Biochemist: This site mixes exposed methionine and leucine side chains with acidic and basic ones, mostly on helices. How does an antibody cover the greasy parts while accommodating the charges beside them? The target is a carrier domain-containing protein from a Planctomycetota bacterium.

Target sequence: MSQAIPDVVYAALAAQLGIPAADLVRRQDDGLDRLGLDSHGLMRVLLDVERALGLPSLDLDDAALESPATLVAGVAAVARGP

Starting antibody Fv: VH: QVQLQESGPGLVAPSQSLSITCTVSGFSLRDYDVNWVRQPPGKGLEWLGMIWTGGNTNYNSALKSRLSISKDNSKSQVFLKMNSLHTDDTARYYCAREYVFAFDYWGQGTTVTVSS VL: DIVLTQSPASLSASVGETVTITCRASGNINGELAWYQQKQGKSPQLLVYYASRLADGVPSRFSGSGSGTQYSLKINSLQPDDFGSYYCQHVDYITTFGGGTKLEIK

Folding the sequences together gives this model.
Amino acid sequence: MSQAIPDVVYAALAAQLGIPAADLVRRQDDGLDRLGLDSHGLMRVLLDVERALGLPSLDLDDAALESPATLVAGVAAVARGP
Amino acid sequence: QVQLQESGPGLVAPSQSLSITCTVSGFSLRDYDVNWVRQPPGKGLEWLGMIWTGGNTNYNSALKSRLSISKDNSKSQVFLKMNSLHTDDTARYYCAREYVFAFDYWGQGTTVTVSS
Amino acid sequence: DIVLTQSPASLSASVGETVTITCRASGNINGELAWYQQKQGKSPQLLVYYASRLADGVPSRFSGSGSGTQYSLKINSLQPDDFGSYYCQHVDYITTFGGGTKLEIK
């Protein structure tokens, strides 16, 4: 069973932040730190997304780690491959 | 290359304060949390505290009243201060970079001896 | 605060043997556990992170396993270079180390 990449990312963020996924979509351009995600929470989100998508490891640029929207885009880029 | 290097006073008298500087290179303190660990001679590792990328801190509950950690991102330096030293504080002091719930790079450590 | 109980405290083994060191957490840590090797007079070196992922450059004869509150480090085909101390660690808002295991090669 495969889930759309945005759904996987927002579910992982919602689990860590305690914020409903729909609200995170509306706030998709807010900084992850401003939404309350610390470095431990960010690492847990990345590990959850790796597991859900069957990826061996996510190696994302700092730019991808800024907001929910950039995170979705960064994960999509890694999942497509070069 | 990722490197961390501790610099401290060597010998300190009881009741005085300890200051150690961790100088990092090959990564930014804006991107990684840094932790402090000590090891008394012949004993195990004891976590002292950490400073988050954003500047908040957490400390070992037993030592919290005596510890202060700060950093200067522009100088690539993290600072440990410990007050009211006892001879029991004699140890090798390390700073370490945190990644994926582990410390992937450690400094070589600096020995601090607390003795009258 | 999570307490890590590491066993055994010391262990003697011969080259070529397989040894296992265990680490029990006082509460569920969800695989957020690391293992370190420390040789005499040196800084600790990361062996395993996130319970079972080998750090770069670590020989495949090392492996980590476990979940929940029970974790293990296994060393297959022990080499002379493996003697030293081993520590488990849990990283969170309060970080803790196990008490250590001293591995002596016979």

Structural biologist: Every structure and every effect on binding here is computed by a prediction model, not measured. Numbering runs sequentially along each chain, not by an antibody scheme. Antibody residues carry VH or VL, and the others are the target's.

Biochemist: The starting design is the current lead. What does VH Asp31Asn + VH Trp52Asp do?

Structural biologist: VH Asp31, in CDR-H1, sits near the like-charged Asp62, while VH Trp52, in CDR-H2, rests against Asp38 and His40. The variant is predicted to bind worse. VH Asn31 hydrogen-bonds to Asp62 and touches Leu65, but VH Asp52 only grazes Ser39. Trading a ring for an acid near Asp38 may outweigh the relief at Asp62.

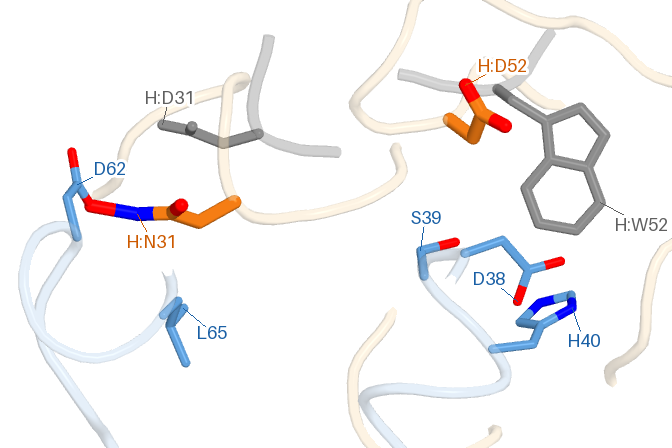
VH Asp31Asn + VH Trp52Asp near Asp38, His40 and Asp62, with old side chains gray, new ones orange and target residues blue. In every panel, a dashed line is a polar contact in that particular model; the discussion ignores those that don't recur across predictions.

Biochemist: And VH Trp52Phe, at that same contact with Asp38 and His40?

Structural biologist: Predicted affinity is essentially unchanged, so the current lead stays. Phenylalanine keeps both contacts, suggesting that a smaller ring suffices.

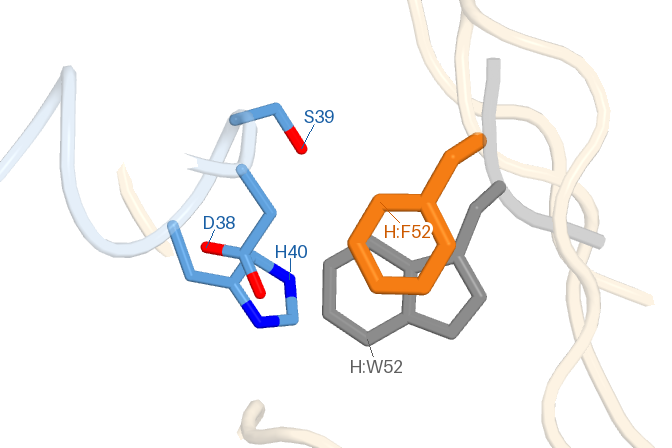
VH Trp52Phe beside Asp38, Ser39 and His40.

Biochemist: What about VH Asp31Lys + VH Asp33Phe + VL Tyr50Ile + VL Asp92Leu?

Structural biologist: VH Asp31 faces Asp62, and VH Asp33 hydrogen-bonds to Ser39. VL Tyr50, in CDR-L2, covers Leu47 and hydrogen-bonds to Arg51, while VL Asp92, in CDR-L3, pairs with Arg44. Predicted affinity decreases sharply, and the model cannot place the antibody reliably. Removing three polar interactions together is a plausible cause.

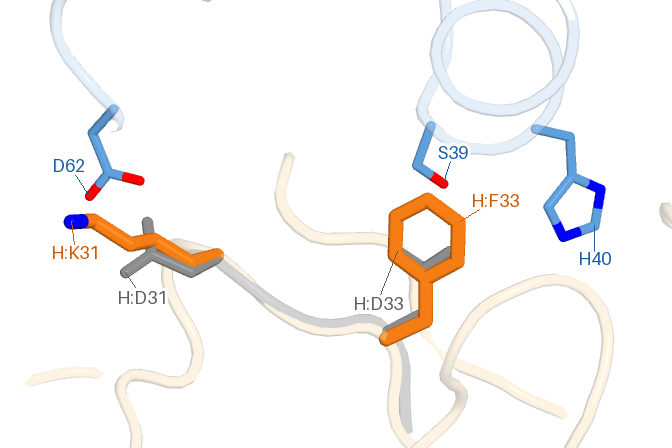
VH Asp31Lys + VH Asp33Phe near Ser39, His40 and Asp62, overlaid on the earlier design's pose.

Biochemist: How does VH Val100Ile + VL Tyr50Gly fare?

Structural biologist: VH Val100, in CDR-H3, touches Met43, and VL Tyr50 spans Leu47 and Arg51. This pair is far inferior by the score, with no dependable pose. Glycine has no side chain to cover Leu47 or reach Arg51, which may explain much of the loss.

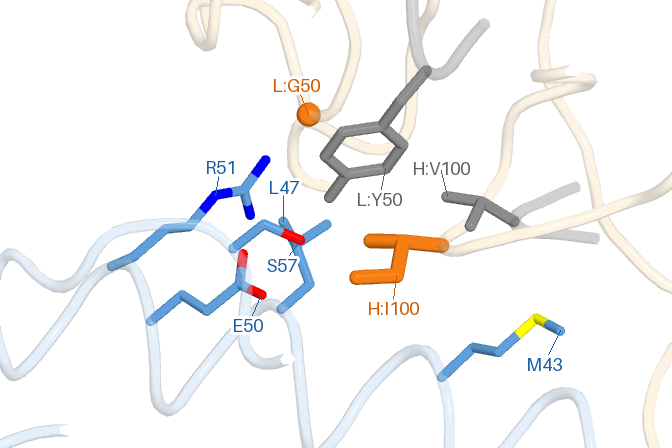
VH Val100Ile + VL Tyr50Gly with Met43, Leu47 and Arg51.

Biochemist: What happens with VH Phe101Asn?

Structural biologist: This CDR-H3 ring lies against His40, Met43, Arg44 and Leu47. The variant is predicted to bind much worse, and its placement becomes uncertain. A small polar amide probably cannot substitute for a broad nonpolar face across that helix.

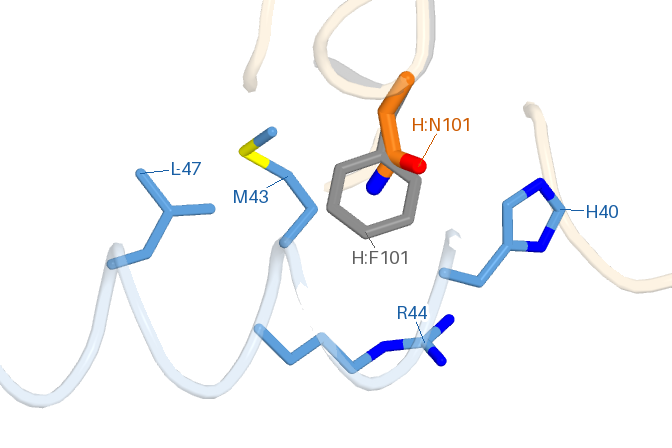
VH Phe101Asn superimposed on the earlier design's pose, with His40, Met43, Arg44 and Leu47.

Biochemist: And VH Val100Ile by itself?

Structural biologist: Valine contacts Met43, and with isoleucine predicted affinity decreases. Despite its extra carbon, the new side chain only brushes Met43, so it apparently fits less well in this pose.

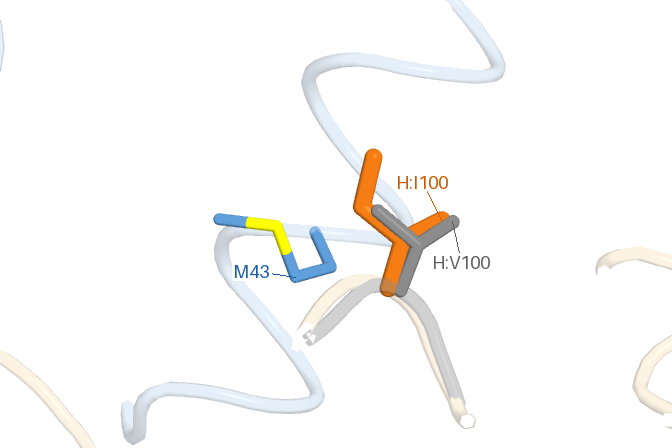
VH Val100Ile next to Met43.

Biochemist: What does VH Asp31Phe + VL Asp56Asn do?

Structural biologist: VH Asp31 is the acid near Asp62, and VL Asp56, in CDR-L2, has no lasting target contact. The pair is predicted to bind better and becomes the current lead. VH Phe31 lies across Asp62, Leu65 and Glu66, while VL Asn56 skims Pro56 and Ser57. The pose shifts: the VH Ser28 backbone hydrogen-bonds to Asp62, VH Arg30 pairs with Glu66, and VH Tyr32 reaches Leu65. VH Phe101 leaves Leu47, and VL Asp92 loses Arg44. Exchanging repulsion for packing probably helps, though both replacements may contribute.

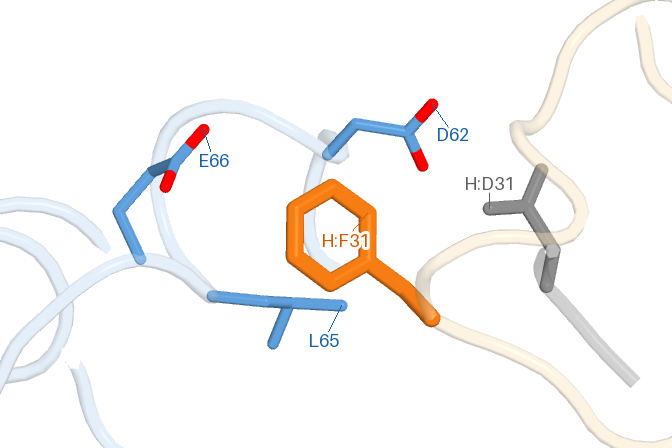
VH Asp31Phe with Asp62, Leu65 and Glu66.

Biochemist: From there, what about VH Val100Ile + VL Val91Gly?

Structural biologist: VH Val100 now rests on Leu47, while VL Val91, in CDR-L3, makes no steady contact. Predicted affinity increases, and both replacements are carried forward. VH Ile100 spans Met43, Leu46 and Leu47, although VL Gly91 stays out of contact and VH Glu98 loses its hydrogen bond to His40. The shifted pose, or room left by glycine, may let isoleucine fit where earlier it does not.

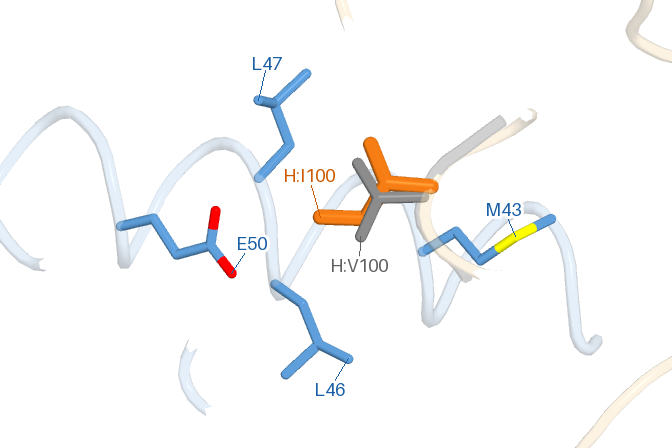
VH Val100Ile among Met43, Leu46 and Leu47.

Biochemist: How about VH Phe31Asp + VH Phe101Val?

Structural biologist: The first ring covers Asp62, Leu65 and Glu66, and the second His40, Met43 and Arg44. The result is far inferior by the score, and no credible pose emerges. Returning an acid to an acidic patch and shrinking the central ring could each do harm.

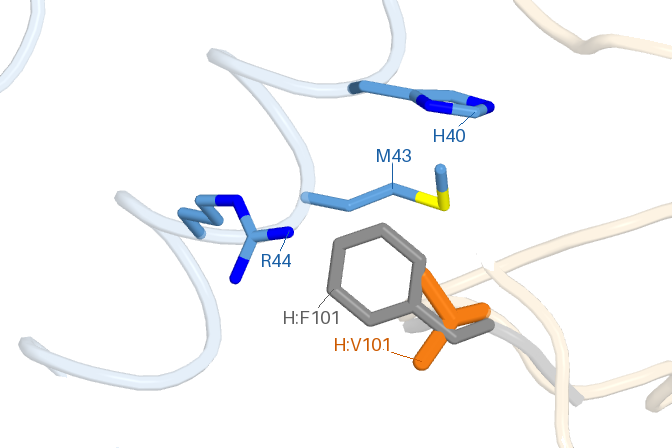
VH Phe101Val laid onto the earlier design's pose, with His40, Met43 and Arg44.

Biochemist: What does the reversion VL Asn56Asp show?

Structural biologist: In the current lead, the asparagine sits against Ser57. With aspartate the design is predicted to bind worse, and that contact becomes marginal. This isolates a preference for the neutral amide, perhaps because the same target loop carries Asp59.

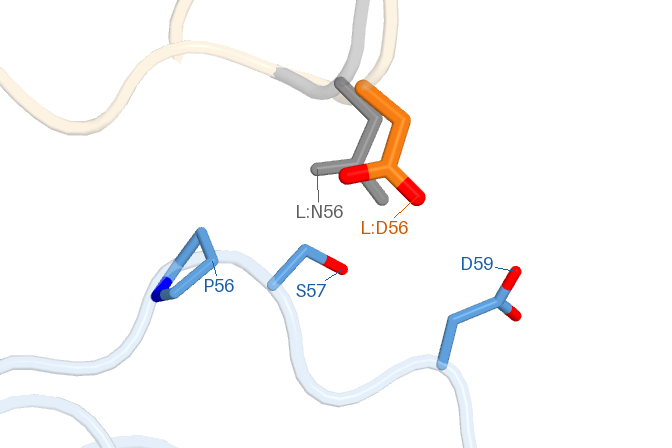
VL Asn56Asp near Pro56, Ser57 and Asp59.

Biochemist: And VH Phe27Ile + VH Ile100Thr + VL Tyr49Asn + VL Asn56Asp?

Structural biologist: VH Phe27, in CDR-H1, grazes Asp62, and VH Ile100 covers Met43, Leu46 and Leu47. VL Tyr49, a framework residue, hydrogen-bonds to Glu50 and, like VL Asn56, touches Ser57. Predicted affinity decreases greatly. VH Thr100 keeps only Leu47, VL Asn49 has no stable contact, and VH Ile27 and VL Asp56 hardly reach the target. VH Tyr99 gains contacts with Leu46 and Asp59, apparently too little to offset the combined losses.

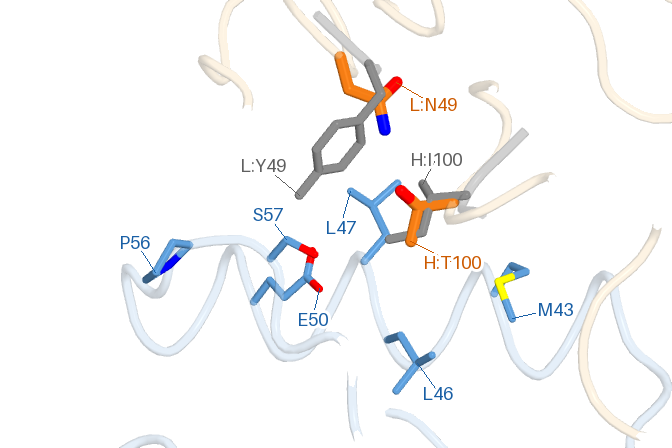
VH Ile100Thr + VL Tyr49Asn with Met43, Leu46, Leu47, Glu50 and Ser57.

Biochemist: What about VL Tyr93Asp?

Structural biologist: This CDR-L3 tyrosine only just reaches His40. The variant is superior by the score and becomes the current lead. Aspartate touches His40 just as lightly, while Met43 gains VH Tyr32 as a partner and loses VH Glu98. These contacts do not clearly explain the gain.

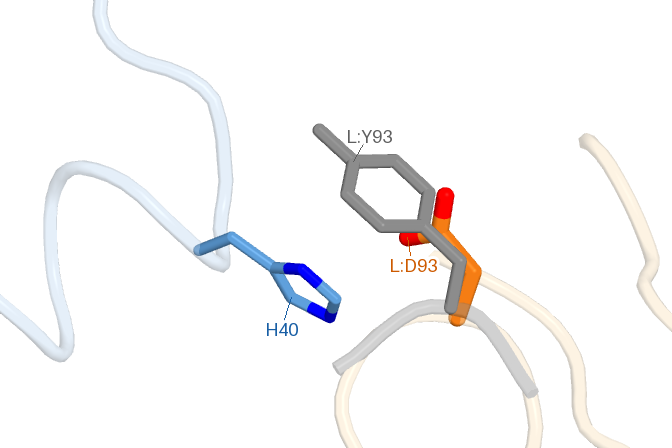
VL Tyr93Asp beside His40.

Biochemist: How does VL Tyr49Trp fare?

Structural biologist: The tyrosine hydrogen-bonds to Glu50 and leans on Ser57. With tryptophan, the antibody is predicted to bind far worse. The Ser57 contact survives, but the Glu50 bond disappears, as do VH Tyr32's contact with Met43 and a salt bridge from VH Arg97 to Asp59. VL Tyr50 gains a hydrogen bond to Arg51. The bulkier ring, lacking a hydroxyl, seems to unsettle its surroundings.

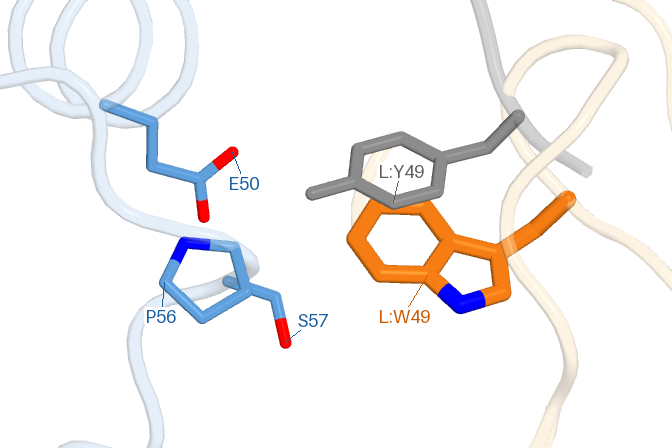
VL Tyr49Trp near Glu50, Pro56 and Ser57.

Biochemist: And VH Trp52Thr + VH Ile100Phe?

Structural biologist: VH Trp52 now touches His40, and VH Ile100 covers Met43, Leu46 and Leu47. Predicted affinity stays about level, so neither replacement is kept. In a shifted pose, VH Thr52 meets Asp38, and VH Phe100 retains Met43 and Leu47. VH Arg30 gains a salt bridge to the target's Asp33, and VH Tyr32 hydrogen-bonds to Asp62, but hydrogen bonds from VH Ser28 and VH Asp33 go. Gains and losses may cancel.

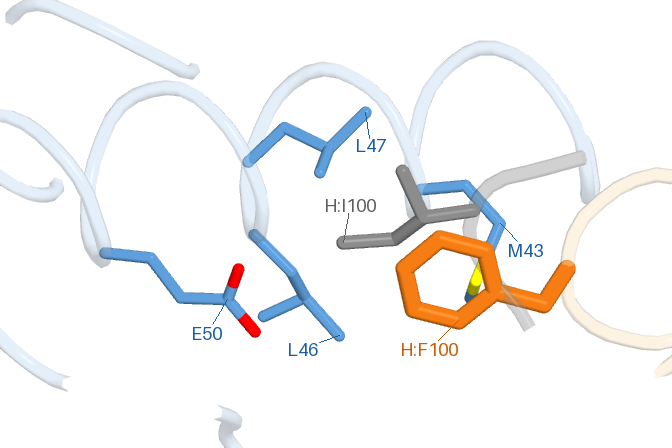
VH Ile100Phe with Met43, Leu46 and Leu47.

Biochemist: What does VH Phe31Tyr + VL Tyr49Arg do?

Structural biologist: VH Phe31 lies over Asp62, Leu65 and Glu66, and VL Tyr49 engages Glu50 and Ser57. This combination is inferior by the score. VH Tyr31 keeps the same partners, and VL Arg49 forms a salt bridge with Glu50 and a hydrogen bond to Ser57. However, VH Arg30 loses Glu66, VH Arg97 loses Asp59, and VH Tyr32 leaves Met43. The new charge pair apparently fails to compensate, though the two replacements cannot be separated.

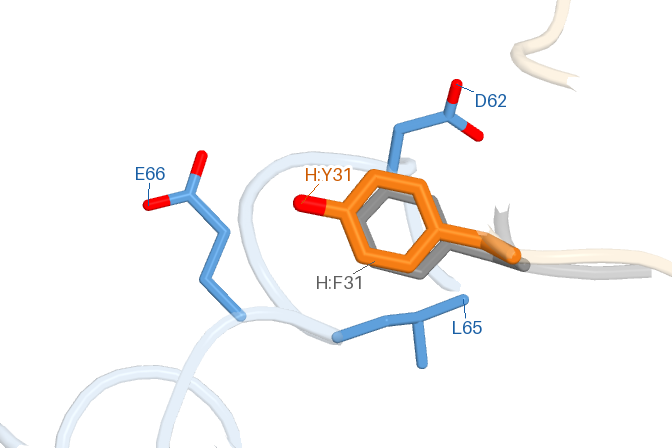
VH Phe31Tyr with Asp62, Leu65 and Glu66.

Biochemist: What about VH Trp52Phe + VL Gly31Asn + VL Tyr50Glu + VL Arg53Trp?

Structural biologist: VH Trp52 touches His40, VL Gly31 in CDR-L1 has no steady partner, and VL Tyr50 covers Leu47. VL Arg53, in CDR-L2, pairs with the target's Glu50, lies against Arg51 and hydrogen-bonds to the Leu55 backbone. Predicted affinity increases, and all four enter the current lead. VL Glu50 keeps Leu47 and forms a salt bridge with Arg51, against which VL Trp53 also rests. VH Phe52 retains His40, VL Asn31 stays uninvolved, and VH Tyr99 gains Met43. An acid and a ring plausibly suit Arg51 better than a neighboring positive charge, but no replacement earns individual credit.

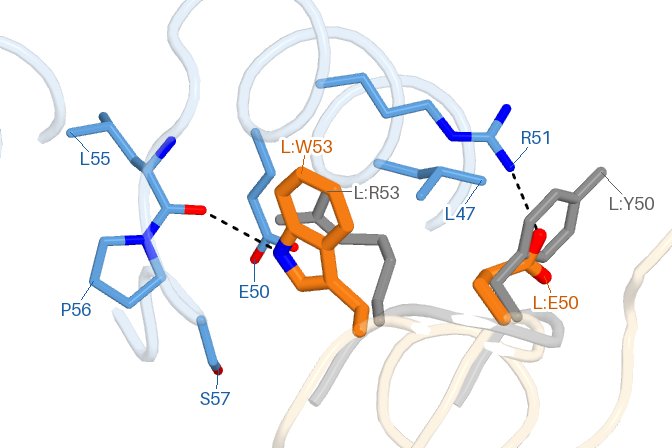
VL Tyr50Glu + VL Arg53Trp near the target's Leu47, Glu50, Arg51 and Leu55.

Biochemist: And VH Phe27Tyr + VH Thr53Leu?

Structural biologist: VH Phe27 brushes Asp62, and VH Thr53, in CDR-H2, sits against Ser39. The pair is predicted to bind much worse. Both new residues keep those contacts, yet VH Tyr99 loses Met43 and Leu46. The larger side chains may disturb the loops indirectly.

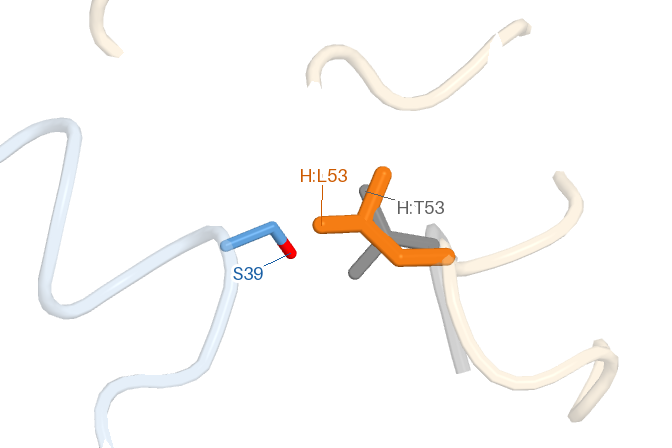
VH Thr53Leu beside Ser39.

Biochemist: Which design comes out best overall?

Structural biologist: It is the one with VH Asp31Phe + VH Trp52Phe + VH Val100Ile and VL Gly31Asn + VL Tyr50Glu + VL Arg53Trp + VL Asp56Asn + VL Val91Gly + VL Tyr93Asp. It is predicted to bind far better than the start, with a confidently modelled interface.

Final sequence: VH: QVQLQESGPGLVAPSQSLSITCTVSGFSLRFYDVNWVRQPPGKGLEWLGMIFTGGNTNYNSALKSRLSISKDNSKSQVFLKMNSLHTDDTARYYCAREYIFAFDYWGQGTTVTVSS VL: DIVLTQSPASLSASVGETVTITCRASGNINNELAWYQQKQGKSPQLLVYEASWLANGVPSRFSGSGSGTQYSLKINSLQPDDFGSYYCQHGDDITTFGGGTKLEIK

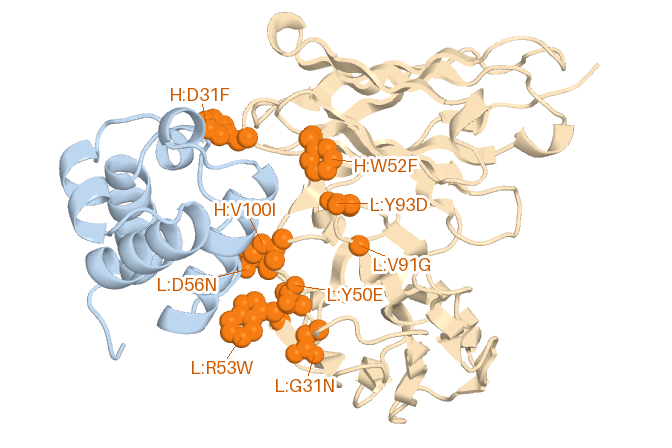
The final complex, with the target pale blue, the antibody pale orange and side chains differing from the start as orange spheres.

Biochemist: So what does this target want from a binder?

Structural biologist: The predictions favor a nonpolar center ringed by matched polar partners. VH Phe101 supplies an aromatic face for His40, Met43 and Arg44, while VH Tyr99 and VH Ile100 cover Met43 and Leu46, with the isoleucine also reaching Leu47 in this pose. VH Phe31 and VH Tyr32 extend that coverage to Leu65.

Around the rim, the favored design sets VH Arg30 against Glu66, VH Arg97 against Asp59, VL Glu32 against Arg44, and VL Glu50 and VL Trp53 against Arg51. VH Asp33 hydrogen-bonds to Ser39 and His40. Tyrosine at VL 49 suits the target's Glu50, and a neutral amide at VL 56 suits Ser57, while VH 52 accepts either tryptophan or phenylalanine.

The predictions argue against shrinking VH Phe101, replacing VL Tyr49, or placing acids at VH 31 and VL 56. From combined replacements, they also caution against an acid at VH 52, a polar residue at VH 100, and a side chain at VL 50 that cannot engage Arg51.